# Residue roles at a strand-and-helix interface on a flavoprotein domain

## The tryptophan and its surroundings

One tryptophan gives this binding site its character: a large, flat, mostly nonpolar side chain, with acidic residues close by in the same helical region. It belongs to a flavoprotein domain-containing protein from *Streptomyces*, the target of the 63-residue minibinder examined here. None of the binders discussed was made or assayed; the complexes and the effects on binding are all computed predictions.

Target sequence: MTPQVLYLIACAAGPTQRDVLPKAEAMLVAPLSCTSLNKWANGIADTLAIGLVSEGVNMGVPVLAMPYFNQAQGRQPAVPRSVADLRAQNVKYLDGPAGYELHPPKQGAPAAFPWERALRALEEVVSG

Starting binder sequence: RQEIIEVNPNPDKRLIYLVMKFNLDGDGSEEDVEEMIDLAVEAARRRPELRFRIIIDVEPADN

The predicted pose of the binder on its target:
Amino acid sequence: MTPQVLYLIACAAGPTQRDVLPKAEAMLVAPLSCTSLNKWANGIADTLAIGLVSEGVNMGVPVLAMPYFNQAQGRQPAVPRSVADLRAQNVKYLDGPAGYELHPPKQGAPAAFPWERALRALEEVVSG
Amino acid sequence: RQEIIEVNPNPDKRLIYLVMKFNLDGDGSEEDVEEMIDLAVEAARRRPELRFRIIIDVEPADN
Repeated sequence: MTPQVLYLIACAAGPTQRDVLPKAEAMLVAPLSCTSLNKWANGIADTLAIGLVSEGVNMGVPVLAMPYFNQAQGRQPAVPRSVADLRAQNVKYLDGPAGYELHPPKQGAPAAFPWERALRALEEVVSG
Repeated sequence: RQEIIEVNPNPDKRLIYLVMKFNLDGDGSEEDVEEMIDLAVEAARRRPELRFRIIIDVEPADN
């Protein structure tokens, strides 16, 4: 039985999905939208990817997150609550000067997203 | 919608999940999403000792 067929059988059985997937050294959630931040912090794992990340946190896999949204979205009162909740779960939330500083409305640019900063933070976690 | 990209796919390498979560309810556009994905893949390729499984999820503005 090939690894792919075994994986499919395990997924159909349900609760062993992560037991047949390769274990990750770390997980990085970047960019992280404001909507996804709030859903994740409130336990709304409405995608397979956030479900995997949530289980990784509970299993002690290092998880980092870097936000990408504008300052008006960031003033939403749910955002500071959501960030505090993720940090309490030991998620490294990479904001501010050492991460991504939120941009003014309509001033976002993909080229300004600091991928090298995010990946260096990831590398430090997997080296340690 | 959802997409999966593998970068540096060598089973002997250290596995990293990169989860990209976009929502089109802000300043973003489909073109910005595509540019961000290209930049992420290029950054991942500069780290050939890491195997990336990139999971991309784009939520429409009316969700």

The tryptophan is target W115. In the starting model it was contacted by binder L18 and M20 on strand 2 and by M36, A40 and A43 on helix 1. Strand 2 of the binder also paired, backbone to backbone, with a target stretch running from E25 to S33. Beyond W115, binder R46 and R47 formed salt bridges with the acidic target residues E116 and E123. At the other end of the interface, binder D27 reached target N70, H103 and K106. This starting design was the first incumbent.

## Strand 2, its following loop and helix 1

The first mutant combined N23Q, at the end of strand 2, with G26D and G28V in the loop that follows. N23 had packed against target T35, G26 had lain near Q73, and G28 had made no steady contact. The modelled interaction got stronger, and all three replacements were carried forward. V28 now packed against target Y68, D26 came near K106, and Q23 kept only light contact with S33 and T35. The nonpolar contact at Y68 may have helped, but the three replacements were not separated.

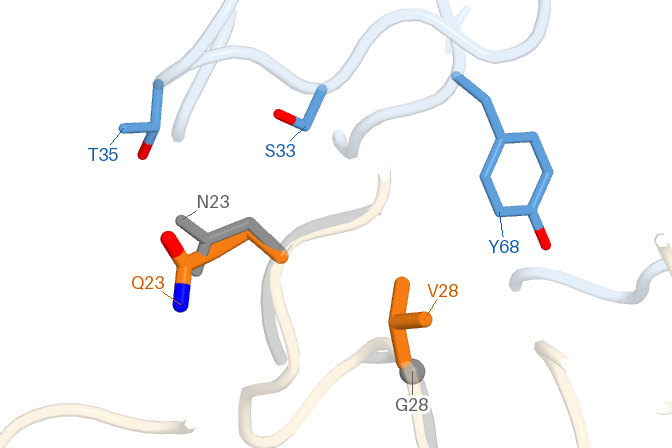
Close-up of N23Q and G28V with target residues S33, T35 and Y68; the old side chains are gray, the new ones orange and the target's residues blue. These views use one predicted model apiece and draw its polar contacts as dashes; the text follows the consensus of the predictions, so the two can differ.

The next mutant, M36Y, changed a helix 1 residue that had touched target P31, Y68, P110, F113 and W115. The modelled interaction became far weaker, so M36 was retained. Y36 hydrogen-bonded to Y68 and still met P110 and F113, but contact with P31 and W115 was gone, as was the backbone pairing of binder K21 with P31 and S33. Tyrosine's added polarity probably suited this largely nonpolar pocket less well than methionine.

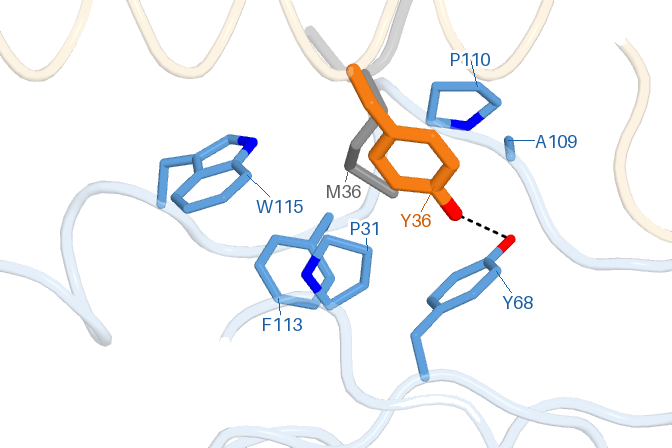
Close-up of M36Y with target residues P31, Y68, P110, F113 and W115.

K21Q tested strand 2 itself. K21 paired through its backbone with target P31 and S33, while its side chain packed on L32, S36 and I50 and hydrogen-bonded to T47. The modelled interaction was essentially unchanged, and the incumbent kept K21. Q21 preserved the pairing and packing but exchanged the hydrogen bond to T47 for one to S36, plausibly an even trade of one polar contact for another.

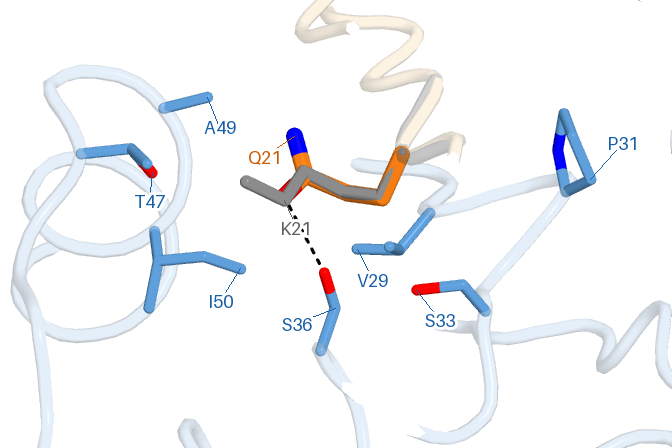
Close-up of K21Q with target residues P31, S33, S36, T47 and I50.

In D32F, a charged helix 1 residue resting on target P110 was replaced by an aromatic one. This weakened the modelled interaction, and D32 stayed. F32 kept P110 and added Y68, yet K21 again lost its backbone pairing with P31 and S33. The extra aromatic contact apparently did not compensate for that loss.

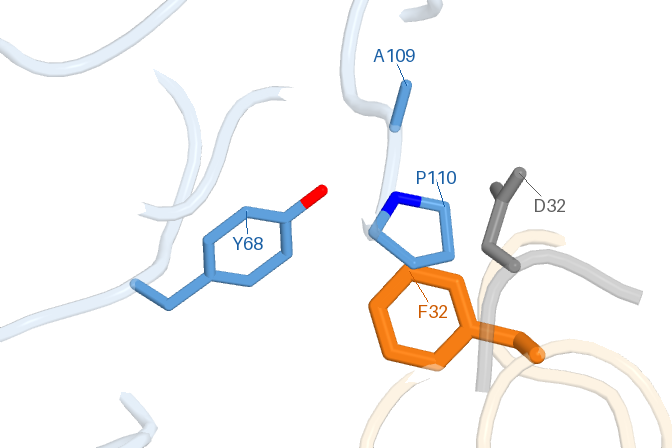
Close-up of D32F with target residues Y68 and P110.

## The loop at K106 and the edge of the target strand

Four replacements came together in the next mutant: D27N, E35K, D57L and E59Q. D27 had packed on target N70 and hydrogen-bonded to H103 and the backbone of K106; E35 had touched P110; D57 had hydrogen-bonded to T47; and E59 had sat near the like-charged D46. The modelled interaction was much weaker, and none was kept. N27 made no steady contact, K35 moved to A111, L57 packed on T47 and A49, and Q59 touched nothing steadily. Losing a negative charge near K106 may have contributed, but the group cannot be divided.

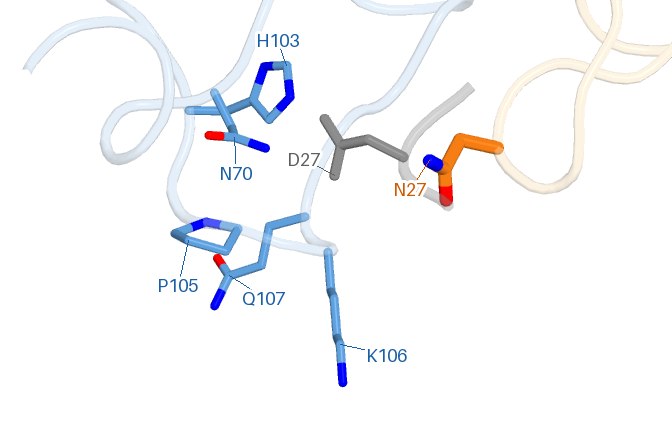
Close-up of D27N with target residues N70, H103 and K106.

K21L returned to the strand position where lysine had packed on target L32, S36 and I50, bonded to T47 and paired with P31 and S33. The modelled interaction grew stronger, and L21 entered the incumbent. Its backbone pairing survived, while its side chain packed on V29 and S36. A nonpolar side chain probably suits the neighborhood of V29 better than a charged one.

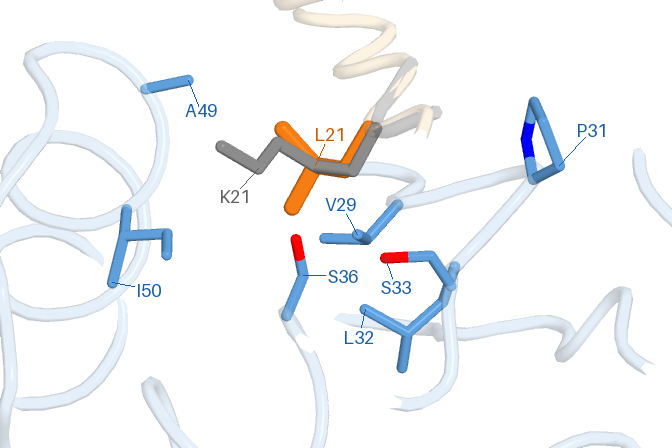
Close-up of K21L with target residues V29, P31, S33, S36 and I50.

The following mutant carried V19T, L21M, D32E and D57V. V19 had packed on target V29 and V53, L21 on V29 and S36, D32 on P110, and D57 had both packed on and hydrogen-bonded to T47. Together they weakened the modelled interaction, and the incumbent stood. M21 gained A49, I50 and V53, E32 kept P110, and V57 kept only its packing on T47. T19 lost V29, possibly because threonine is more polar than valine, though no single replacement can be blamed.

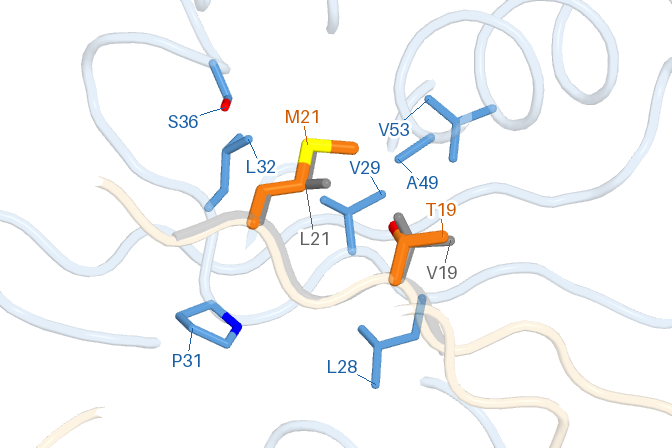
Close-up of V19T and L21M with target residues V29, S36, A49 and V53.

I16S, L18Y, L21K and M36L were then combined. I16 had packed on target L122, L18 on L28 and W115, L21 on V29 and S36, and M36 on its five-residue pocket. The modelled interaction dropped sharply, leaving the incumbent unchanged. S16 made only glancing contacts, K21 lost V29 and its pairing with S33, and L36 lost P31 and Y68, although Y18 gained A30 and L119. The loss of nonpolar contact at several positions is a likely common factor.

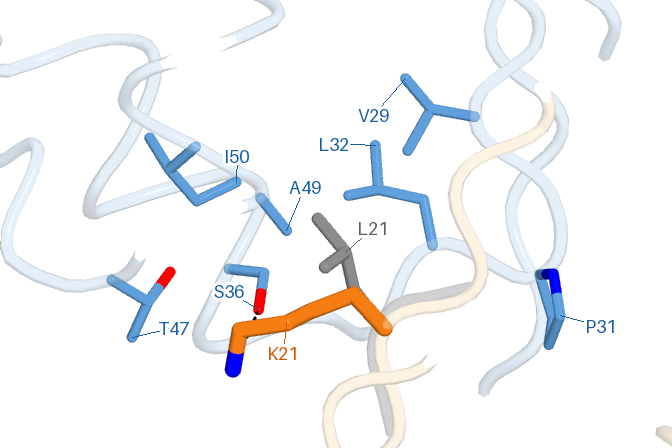
Close-up of L21K with target residues V29, S36, T47 and I50.

## The acidic side and the ends of strand 2

E49Q concerned a loop residue whose negative charge lay close to that of target E123. The modelled interaction barely shifted, and E49 remained. Q49 hydrogen-bonded to E123, so removing the like charge and gaining a polar contact seemingly brought little by themselves.

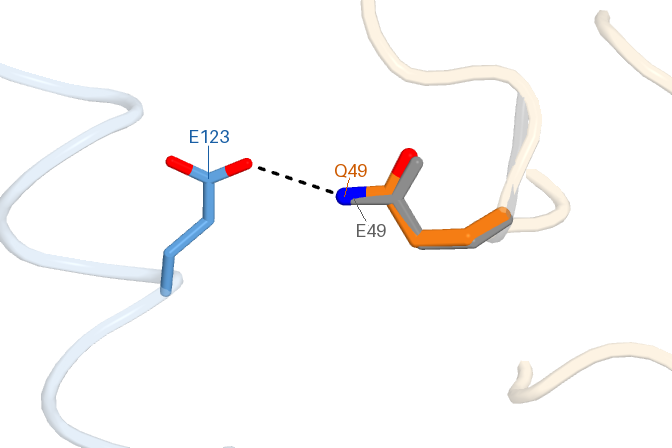
Close-up of E49Q with target residue E123.

A44T altered a helix 1 alanine that only brushed target L119. Again there was no real change in the modelled interaction, and alanine was retained. T44 packed on L119, a modest addition from a slightly larger side chain.

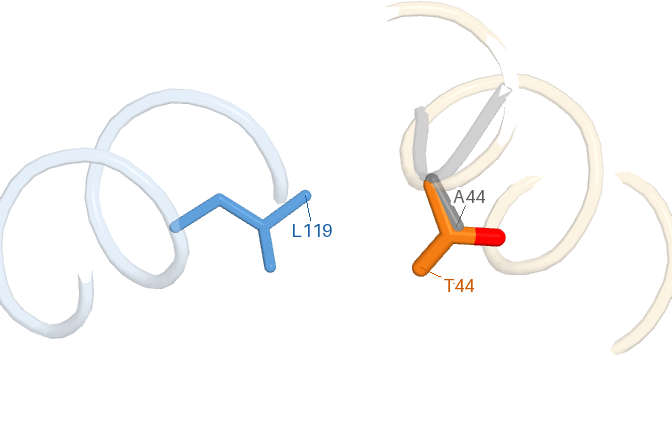
Close-up of A44T with target residue L119.

Larger side chains arrived together in L21F + D27W + L39M + D57Y. The old residues had touched V29 and S36 (L21), N70, H103 and K106 (D27), P110 (L39) and T47 (D57), all on the target. The modelled interaction became far weaker, and the set was dropped. F21 gained L32, A49 and I50, and M39 reached A111 and W115, but W27 kept only K106, while M36 and A43 lost W115. Bulk that added contacts in one place may have cost them in another.

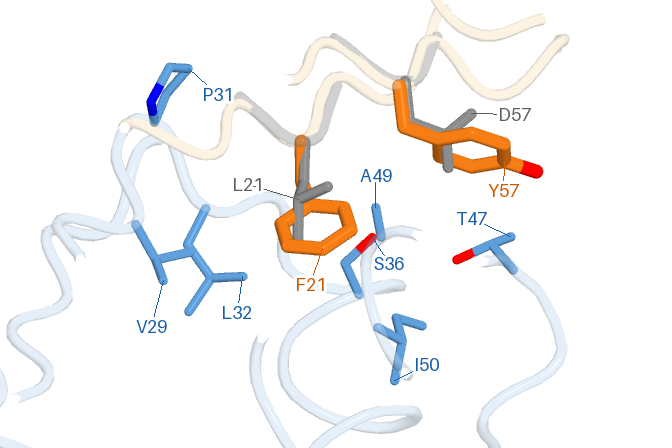
Close-up of L21F and D57Y with target residues V29, L32, S36, T47 and I50.

The next mutant joined R14F, V19I and D27N. R14 had packed on target E25 and V126, with a salt bridge to E25 and a hydrogen bond to the backbone of V126; V19 had packed on V29 and V53; D27 had its usual contacts with N70, H103 and K106. The modelled interaction weakened, and the incumbent was unaltered. I19 kept the contacts of V19, F14 kept packing but no salt bridge, and N27 held only a hydrogen bond to N70. Lost charge pairing is a possible reason, shared between two positions.

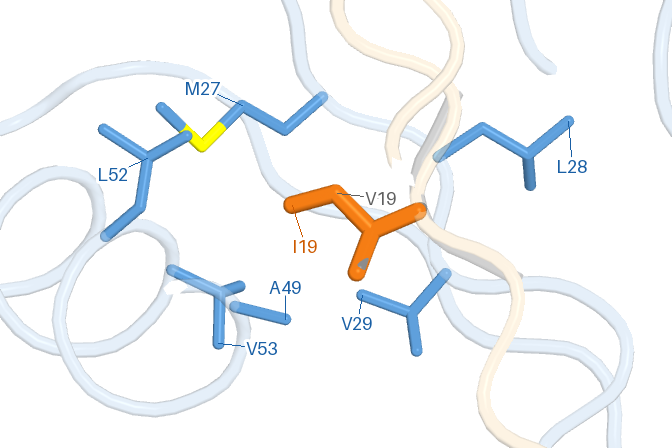
Close-up of V19I with target residues L28, V29 and V53.

L15M, R47E, F52Y and D57G formed another group. L15 had packed on target P22 and A24, R47 had made salt bridges with E116 and E123, F52 had met L119, and D57 had met T47. The outcome was a weaker modelled interaction, and the group was discarded. M15 lost P22, Y52 kept L119, G57 touched nothing steadily, and E47 placed a negative charge near E123. That charge reversal is a plausible liability, though not an isolated one.

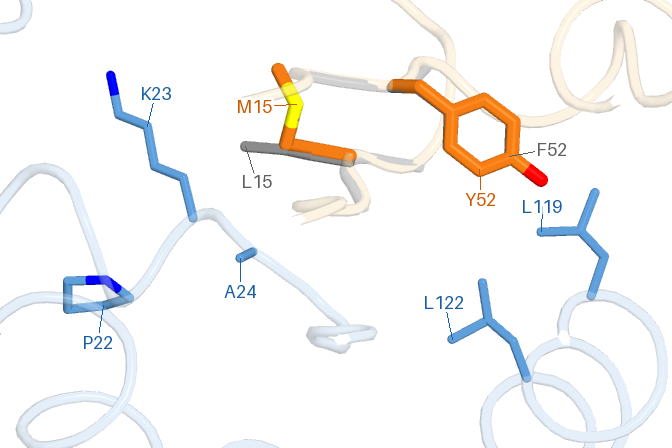
Close-up of L15M and F52Y with target residues P22, A24 and L119.

R14P removed the arginine that bridged to target E25 and bonded to the backbone of V126. Despite this, the modelled interaction was about as strong as before, and R14 was retained. P14 packed only on E25. The arginine's polar contacts were perhaps worth little here.

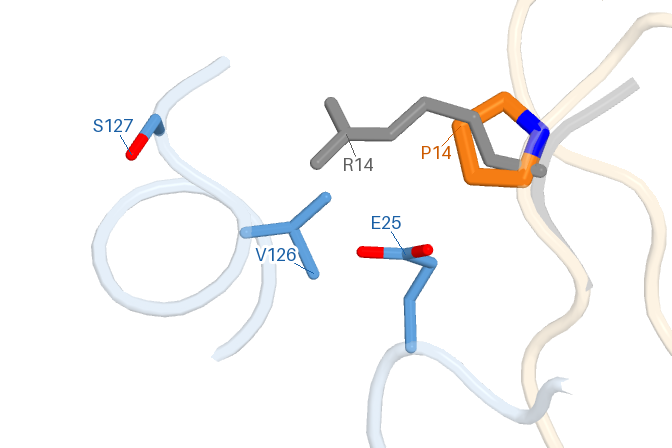
Close-up of R14P with target residues E25 and V126.

S29T lay in the loop after strand 2, where serine had no steady target contact. The modelled interaction held level, and serine stayed. T29 made no steady contact either, consistent with a position outside the interface.

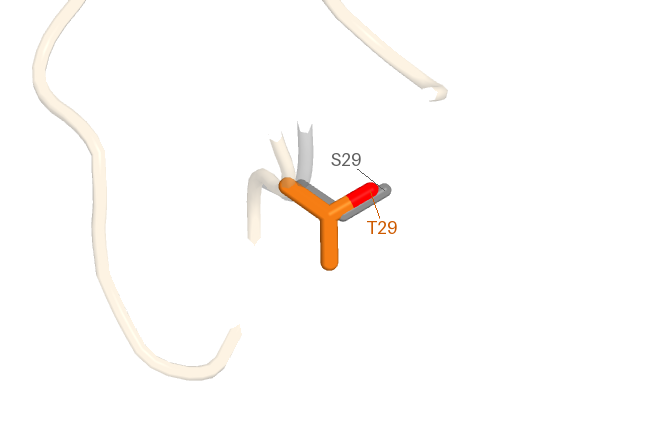
Close-up of S29T, with no target residue close enough to be drawn.

I16L, M20H and A43G were introduced together where the binder had touched target L122 (I16), A30, P31 and W115 (M20), and W115 (A43). The modelled interaction weakened, and all three were rejected. L16 gained E25 and A26, and H20 added a hydrogen bond to the backbone of A30, but G43 no longer packed on W115, nor did L18 or M36. Reduced nonpolar contact with the tryptophan is the likeliest reason.

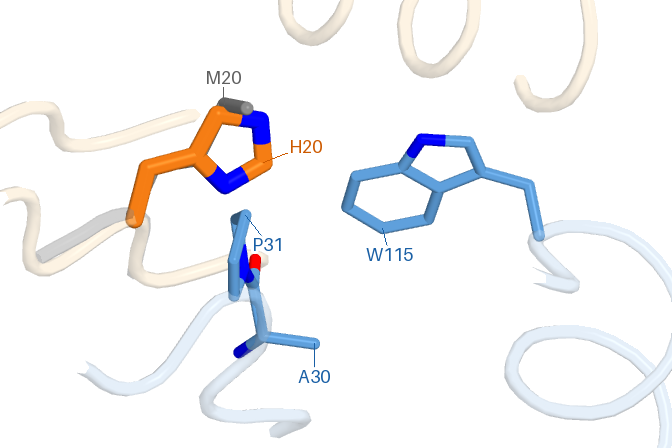
Close-up of M20H with target residues A30, P31 and W115.

Another mutant paired the previously tested A44T and E49Q with E3R and D62P. A44 had only grazed target L119, E49 had faced E123, and neither E3 nor D62 had a steady contact. The modelled interaction became stronger, and all four replacements joined the incumbent. T44 packed on L119 and Q49 hydrogen-bonded to E123, while R3 and P62 still touched nothing steadily. Since A44T and E49Q had each made little difference alone, the contacts do not explain the gain.

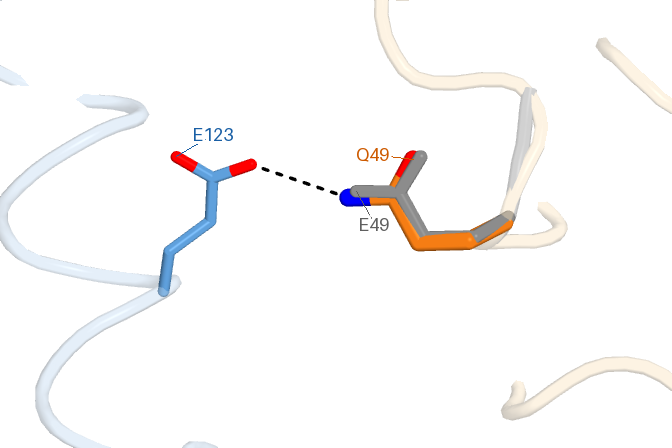
Close-up of E49Q with target residue E123.

Y17F, L21V and E35N were combined next. Y17 had packed on target A24, M27 and L52, L21 on V29 and S36, and E35 on P110. The modelled interaction stayed about the same, and the incumbent was not replaced. F17 lost L52, V21 lost V29, and N35 kept P110. Both strand residues remained nonpolar or aromatic and kept their backbone pairing, which may be why little changed.

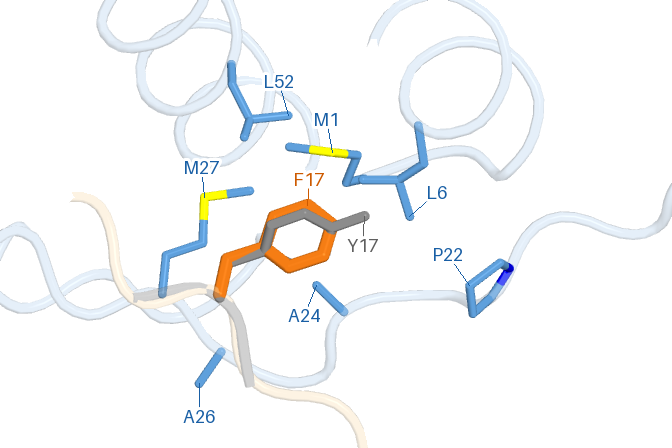
Close-up of Y17F with target residues A24, M27 and L52.

## The complete interface

The overall best design was thus the incumbent carrying E3R, K21L, N23Q, G26D, G28V, A44T, E49Q and D62P. Its modelled interaction was far stronger than that of the starting binder.

Best binder sequence: RQRIIEVNPNPDKRLIYLVMLFQLDDDVSEEDVEEMIDLAVEATRRRPQLRFRIIIDVEPAPN

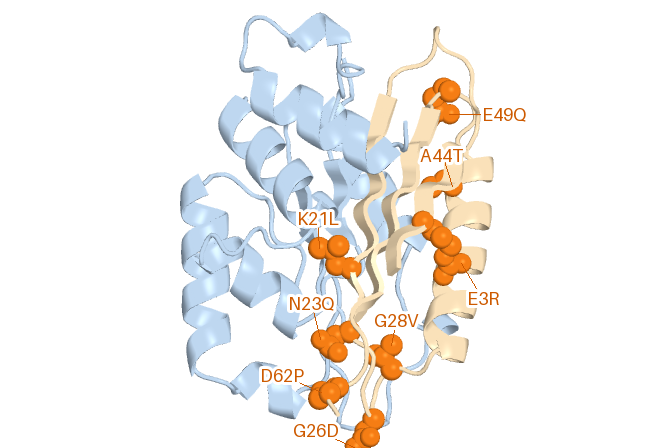
The whole final complex, with the target in pale blue, the binder in pale orange and the side chains that differ from the start as orange spheres.

## What this target wants from a binder

The predictions favor a nonpolar surface around target W115, supplied by binder L18, M20, M36, A40 and A43. M36 has the clearest support: tyrosine there was much worse on its own. Changes at 18, 20 and 43 failed only in groups, so their separate weights are unknown.

Strand 2 should keep its backbone pairing with the target, with a nonpolar residue at 21. Leucine improved on lysine, whereas glutamine did not. Valine was tolerated within a group; methionine and phenylalanine appeared in failing groups despite touching more residues, a reminder that more contacts need not mean stronger predicted binding.

Charge matters at the edges. An acid at 27 suits the surroundings of H103 and K106, and a base at 47 suits E116 and E123, although both inferences rest on grouped replacements. D32 is better not exchanged for phenylalanine. D57 was lost only in failing groups, so keeping it is the cautious choice. Positions 14, 29, 44 and 49 tolerated the single replacements tried. The gains that came with the loop changes at 23, 26 and 28, and with E3R and D62P, belong to their groups until each replacement is examined alone.

The main things to avoid are a polar aromatic residue in the M36 pocket, negative charge facing E123, and bulk added without regard to the contacts it may displace.